The target was a bacterial S-adenosylmethionine decarboxylase proenzyme, or a domain of it: MAKKFLGIHVIAELHGCNPEILNNPELITQILLKAAKDAKVTVVDYITKKFEPQGVSAVVVISESHITIHTWPEIEYAALDFYTCGEEDPEKAVREIAKDLGTREMTIFKATRGNINKIKKILKQKRENGEDGKNETRAKQIQVLL

The starting binder was an antibody Fv, numbered sequentially along each chain: VH: QVQLVQSGAEVKKPGSSVKVSCKASGGNIIYLPISWVRQAPGQGLEWMGWILSFLDTTNYAQKFQGRVIITADESSNTAYMELNSLKSEDTAVYYCAKASYLEDENGEFAKNRNLDIWGQGTMVTVSS VL: DIVLTQTPLSLPVSLGDQASISCRSSQSLLTIFGNNPLHWYLQKPGQSPKLLIYKASNRFSGVPDRFSGSGSGTDFTLKISRVEAEDLGVYFCSQGPFDMPFTFGAGTKLELK

Modelled complex:
Amino acid sequence: MAKKFLGIHVIAELHGCNPEILNNPELITQILLKAAKDAKVTVVDYITKKFEPQGVSAVVVISESHITIHTWPEIEYAALDFYTCGEEDPEKAVREIAKDLGTREMTIFKATRGNINKIKKILKQKRENGEDGKNETRAKQIQVLL
Amino acid sequence: QVQLVQSGAEVKKPGSSVKVSCKASGGNIIYLPISWVRQAPGQGLEWMGWILSFLDTTNYAQKFQGRVIITADESSNTAYMELNSLKSEDTAVYYCAKASYLEDENGEFAKNRNLDIWGQGTMVTVSS
Amino acid sequence: DIVLTQTPLSLPVSLGDQASISCRSSQSLLTIFGNNPLHWYLQKPGQSPKLLIYKASNRFSGVPDRFSGSGSGTDFTLKISRVEAEDLGVYFCSQGPFDMPFTFGAGTKLELK
């Protein structure tokens, strides 16, 4: 099975969200953790910050990836991103989060990250130039993925 | 400020069930993470499970799986813990407690929650 | 599950003594953000537990400054600089992330000699 990229990154604009939920750091945290559990990703750690006069920022660190959100309750908006390692698409989990926030309108952008063919080309160029020892730990990790 | 008031003491026979209530004031129960903790006479604290009703999320300690049901009712603003197939070792004081995030000096909410508001406790006695 | 081991289980004191209670976790509680989410409760006779210390070292509102918490990773300590009669009771350490069960230490009874 040829892997073509390291991960999939879903970025979402969430509009018309429930401002009481957007301003609740505990609910925001629980919404993200539930989405991670339903997506079957392993949560490593998480942190949430409440801002004055309102707004929440949260980061959930998952194995090799993350979920982040920043909320603006005053304009009913949230900026969400969900990055997963491998070819598992986090779009279903992003839609679940949007539903739990009461989102009325959503725009999704999706990108593949870490193009494997370009990585292989760069590493091959480094071997031909005699630079292999300078980043051996990082290059070794990528070769395992290849 | 959230307050939690529990139902009164109960005496039960082995094999029966008990349903303890926990009424909230000063907040809407469906947005409150509510834990249930019990304490047998002269013993320590034992976590039974929790509910966050807004997300339809419940979690039970392995020891109580299949015997405990934790629910919440928005209209009465009350959480419930039902323990089935009672045994004498289920004799204990049962507490409901609200989880909280407490902001630290950096404005950060902790990974772990704490139990900052406790109900007064409900004594359940299981005897023949 | 994370096991919290408290020592001692009973701590006889005279009023005015310094008291020290230990809680050891079976796994490190230190987060990648540098937090230690270990909490302390006091249960006075006939009362519900009350929060004293959260996140290892932060005093909860209304808790006197004679109470202090410290520690990181697996080893945590609660200290009382001068024990008063109102401090008598059972002290519990706890931890409980949102996605895992709460666990409590077995308790330490602070009692008069």

All structures and binding effects described here were predicted by computation, not measured.

The first step, heavy A99G, replaced a CDR-H3 alanine that only grazed target E26. The substitution was predicted to be tolerated. Glycine grazed the same residue, suggesting that the methyl group contributed little. The starting design remained the template, the best design so far and the basis for the next step.

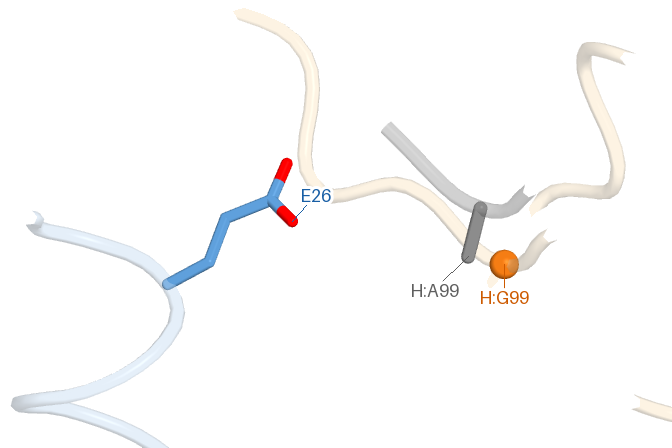
Heavy A99G beside target E26, with the old side chain in gray, the new residue in orange and the target in blue. In every panel, a dashed line is a polar contact in that particular model; the description keeps to bonds found in a majority of the models.

Heavy N112R + light F33Y changed a CDR-H3 asparagine that brushed target Y46 and a CDR-L1 phenylalanine that lay against target D45, Y46, I47 and V61. The variant was expected to be a much weaker binder and was dropped. It could not be placed reliably on the target. Either larger side chain might have crowded the surface around Y46, but their effects could not be separated.

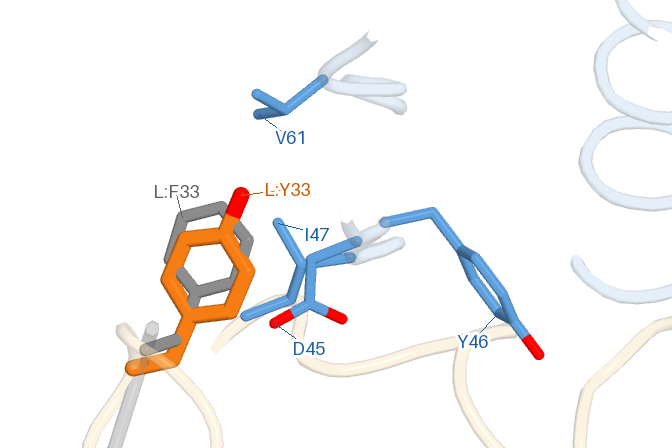
Light F33Y, overlaid on the template's pose, with target D45, Y46, I47 and V61.

In CDR-H2, heavy L52R replaced a leucine resting on target Q30. This was predicted to be damaging and was not kept. Arginine scarcely reached Q30, and heavy L55 lost target D100, although heavy F54 gained target L27 and I31 and heavy T57 gained target K34. A compact nonpolar side chain probably fitted here better than a long, charged one.

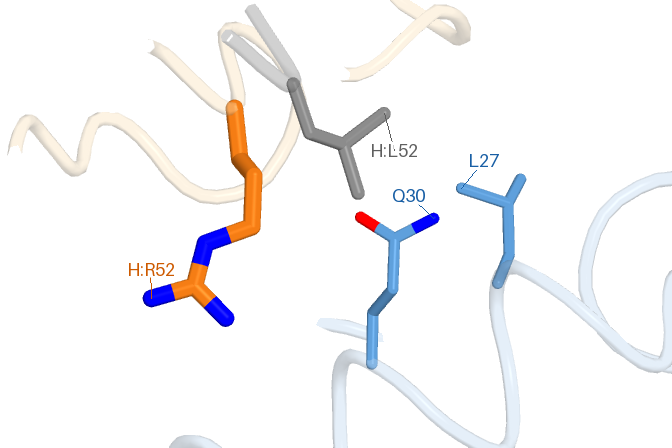
Heavy L52R with target L27 and Q30.

Heavy Y101K + light F33I exchanged two aromatic residues, the tyrosine contacting target E26 and T29 and the phenylalanine covering target D45, Y46, I47 and V61. The pair was predicted to be severely damaging, and the template stood. No reliable bound arrangement emerged. Loss of ring packing was a plausible cause, though neither substitution could be singled out.

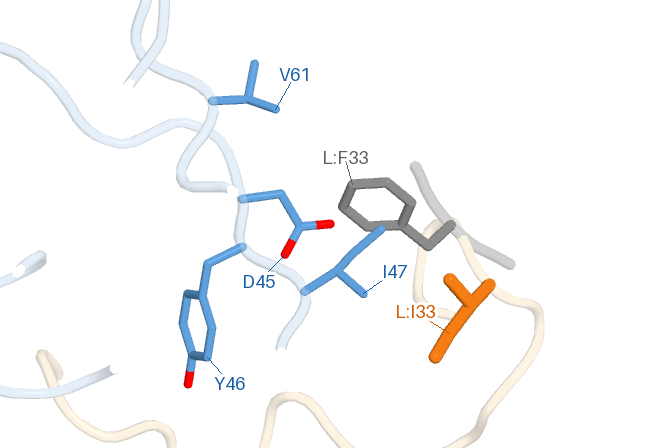
Light F33I with target D45, Y46, I47 and V61.

The next step was heavy G107L + light T31K. The glycine had skimmed target T48, K49 and K50, while the threonine sat against target D45. Predicted binding was about the same, so the template was unchanged. Leucine made only marginal contact with K49 and K50, and lysine met D45 without forming a salt bridge. Heavy E103 approached the like-charged target E52, and heavy K111 lost a backbone hydrogen bond to target Y46, perhaps offsetting any gain.

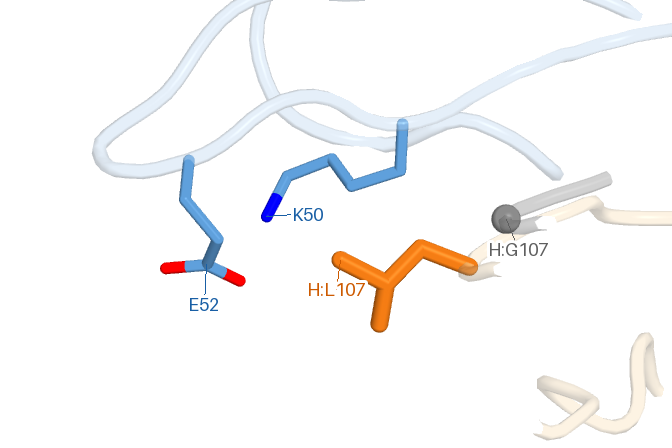
Heavy G107L with target K50 and E52.

Heavy E108I replaced a CDR-H3 glutamate lying against target I47. The variant was expected to be a stronger binder and became the template. Isoleucine contacted both I47 and target K49, and heavy N106 gained a backbone hydrogen bond to K49. A branched hydrocarbon probably suited I47 and the aliphatic stem of K49 better than a carboxylate did.

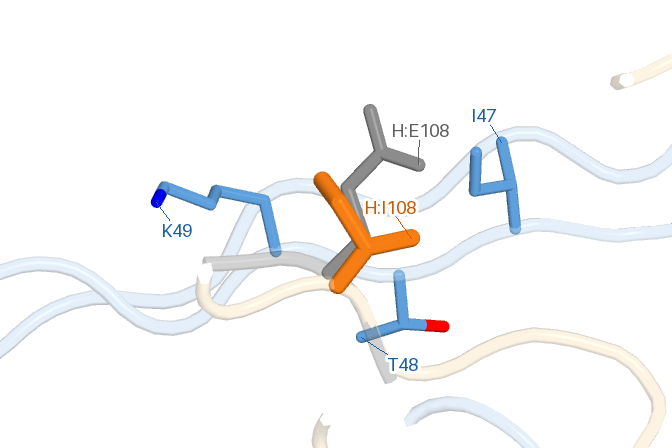
Heavy E108I with target I47, T48 and K49.

Heavy F109Y added a hydroxyl to the neighboring phenylalanine, which contacted target P25, T48 and K50 and shared a main-chain hydrogen bond with T48. It was predicted to be tolerated but was not carried forward. Tyrosine reproduced these contacts, so the hydroxyl apparently added little in this template.

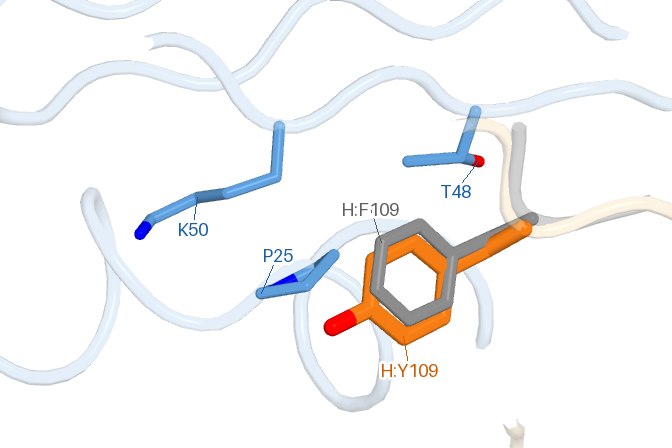
Heavy F109Y with target P25, T48 and K50.

Light I32Y altered a CDR-L1 isoleucine that touched target D45 and V61 and made a backbone hydrogen bond to D45. The variant was expected to bind about as well as the template, which was retained. Tyrosine preserved the D45 interactions but traded V61 for target V44, while light T31 lost its packing against D45. These shifts may have balanced out.

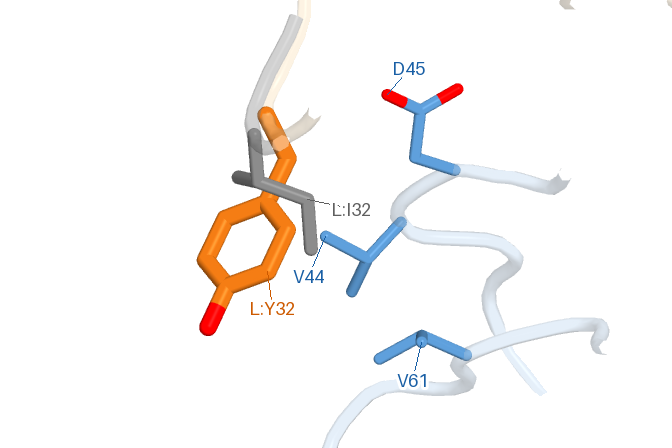
Light I32Y with target V44, D45 and V61.

Heavy Y101L + heavy F109E changed two CDR-H3 rings, the first against target E26 and T29 and the second against target P25, T48 and K50. A weaker binder was expected, and the pair was discarded. Leucine kept E26 and made a backbone hydrogen bond to it, but lost T29. Glutamate touched only target I47, giving up the main-chain bond with T48, and heavy N106 lost its bond to target K49. The loop's hold on this strand probably loosened, although either substitution could have contributed.

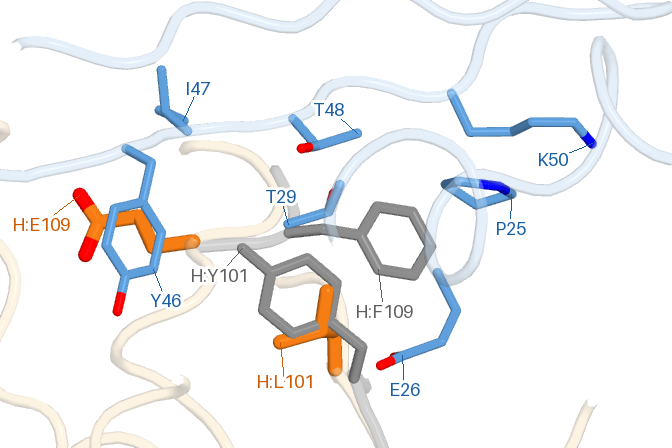
Heavy Y101L + heavy F109E with target P25, E26, T29, Y46, I47, T48 and K50.

Light T31H replaced a threonine that both touched and hydrogen-bonded to target D45. It was predicted to be damaging and was set aside. Histidine kept both interactions, so the contacts did not explain the result.

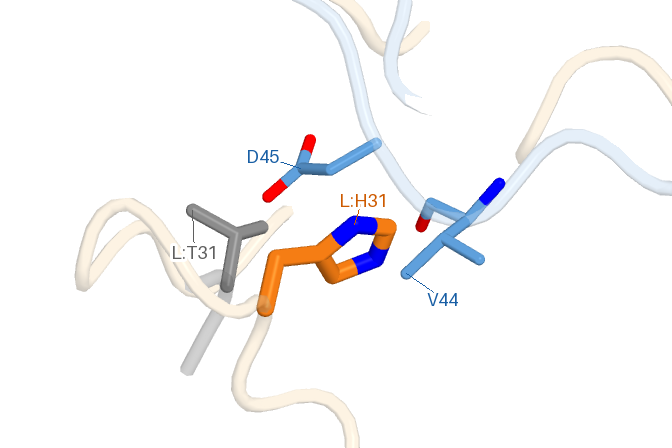
Light T31H with target V44 and D45.

In CDR-H1, heavy P33S removed a proline that leaned on target E26. This was predicted to be tolerated, leaving the template as it was. Serine made no consistent target contact, while heavy A110 picked up target I47. The proline's contact seemed dispensable or was compensated for.

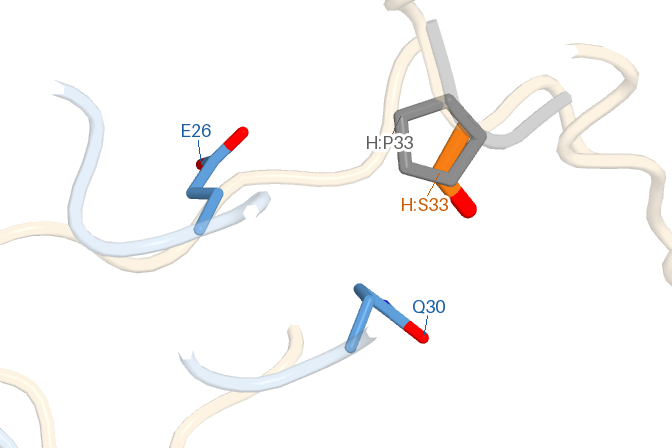
Heavy P33S with target E26 and Q30.

Light I32L + light P97D changed the isoleucine on target D45 and V61 and a CDR-L3 proline with no lasting target contact. Together they were predicted to be advantageous, and both entered the template. Leucine kept the isoleucine's interactions and added target V44, while aspartate touched and hydrogen-bonded to target Y46. Heavy F109 gained target E26 and light F98 gained target K34, though heavy Y101 lost target T29. Wider nonpolar coverage, the new hydrogen bond or both could have been responsible.

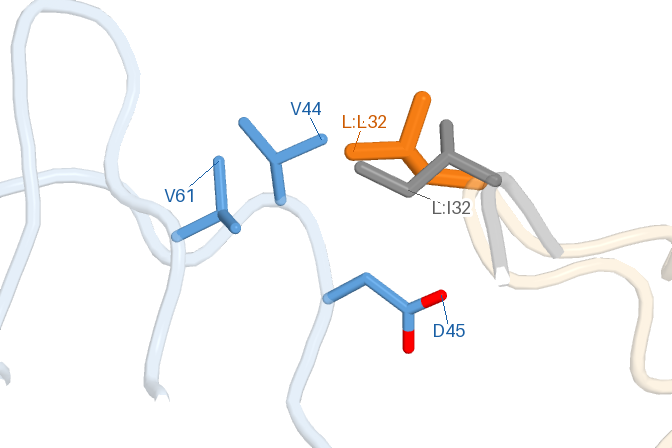
Light I32L with target V44, D45 and V61.

Heavy F109Y was then tried on this template, where the phenylalanine contacted target P25, E26 and T48. The variant was expected to be a stronger binder and was adopted. Tyrosine kept those contacts and the main-chain bond with T48. Elsewhere, heavy T57 reached target K34, light F98 reached target Q30, and heavy Y101 made a backbone hydrogen bond to E26. Because the same substitution had earlier been neutral, its benefit probably depended on how the surrounding interface settled.

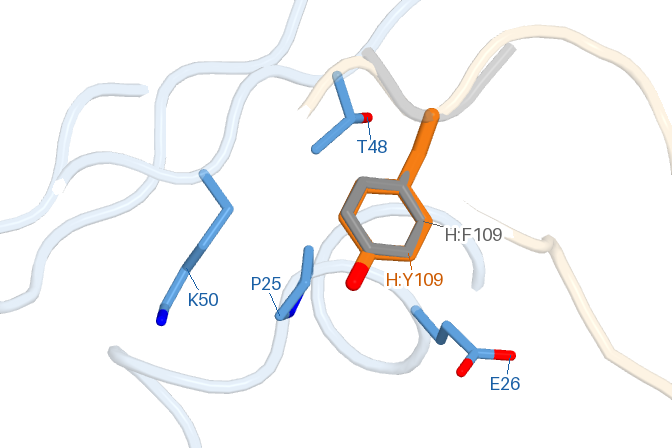
Heavy F109Y with target P25, E26, T48 and K50.

Light F98R replaced a CDR-L3 phenylalanine lying across Q30, L33 and K34 of a target helix. It was predicted to be highly damaging and was rejected. Arginine merely brushed target L33 and V43. Heavy F54 and heavy T57 lost target L27 and K34, respectively, and heavy G107 lost a main-chain bond with target K50, although heavy P33 and heavy Y101 gained helix contacts. A flexible cation was probably a poor substitute for a ring beside leucine and lysine.

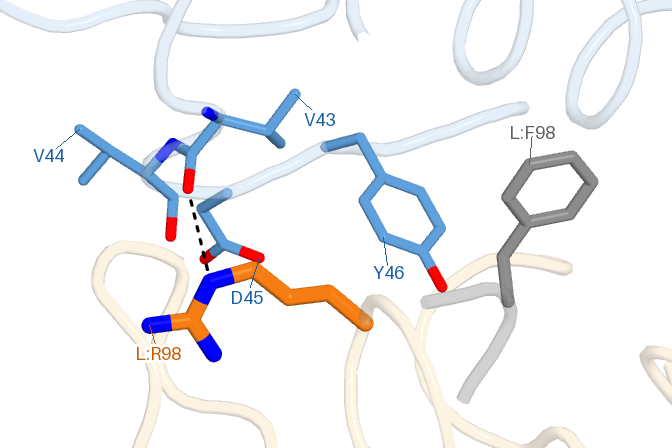
Light F98R, with the template overlaid on the variant's pose, near target V43, V44, D45 and Y46.

Heavy P33L revisited the CDR-H1 proline, which now only grazed target Q30. The variant was expected to be a weaker binder, and the template was kept. Leucine also grazed Q30, and heavy Y101 regained target T29, but heavy F54, T57 and Y109 lost target L27, K34 and E26, respectively. Since serine had been tolerated in an earlier template, added bulk was a likelier cause than loss of the proline.

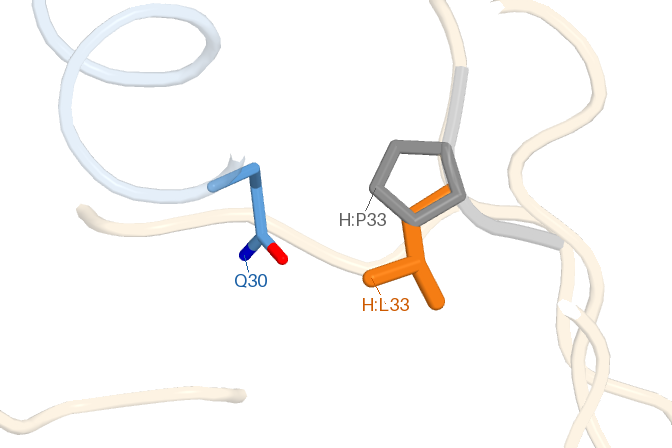
Heavy P33L with target Q30.

The best design carried heavy E108I + heavy F109Y + light I32L + light P97D. Its interface was modelled with confidence, and it was expected to be a much stronger binder than the starting Fv.

Its sequence was: VH: QVQLVQSGAEVKKPGSSVKVSCKASGGNIIYLPISWVRQAPGQGLEWMGWILSFLDTTNYAQKFQGRVIITADESSNTAYMELNSLKSEDTAVYYCAKASYLEDENGIYAKNRNLDIWGQGTMVTVSS VL: DIVLTQTPLSLPVSLGDQASISCRSSQSLLTLFGNNPLHWYLQKPGQSPKLLIYKASNRFSGVPDRFSGSGSGTDFTLKISRVEAEDLGVYFCSQGDFDMPFTFGAGTKLELK

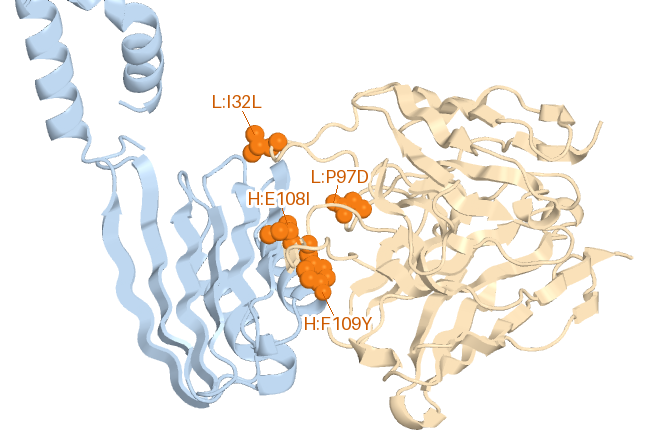
The final complex, with the target in pale blue, the binder in pale orange and the side chains that differ from the start as orange spheres.

Overall, the predictions favored nonpolar and aromatic packing on both the helical and strand surfaces of the target, supported by hydrogen bonds. Along target I47 to K50, they preferred isoleucine at heavy 108 and an aromatic residue at heavy 109, ultimately tyrosine, with its backbone bonded to target T48. Target V44 to I47 and V61 were best served by leucine at light 32 together with a hydrogen-bonding aspartate at light 97, alongside the original light T31 and F33. On the helix, the favored residues were leucine at heavy 52 and phenylalanine at light 98, with heavy F54, L55 and Y101 adding packing.

The predictions disfavored arginine at heavy 52 or light 98, leucine at heavy 33 and histidine at light 31. They also argued against replacing light F33 or heavy Y101, or placing glutamate at heavy 109, although those substitutions were tested only in pairs.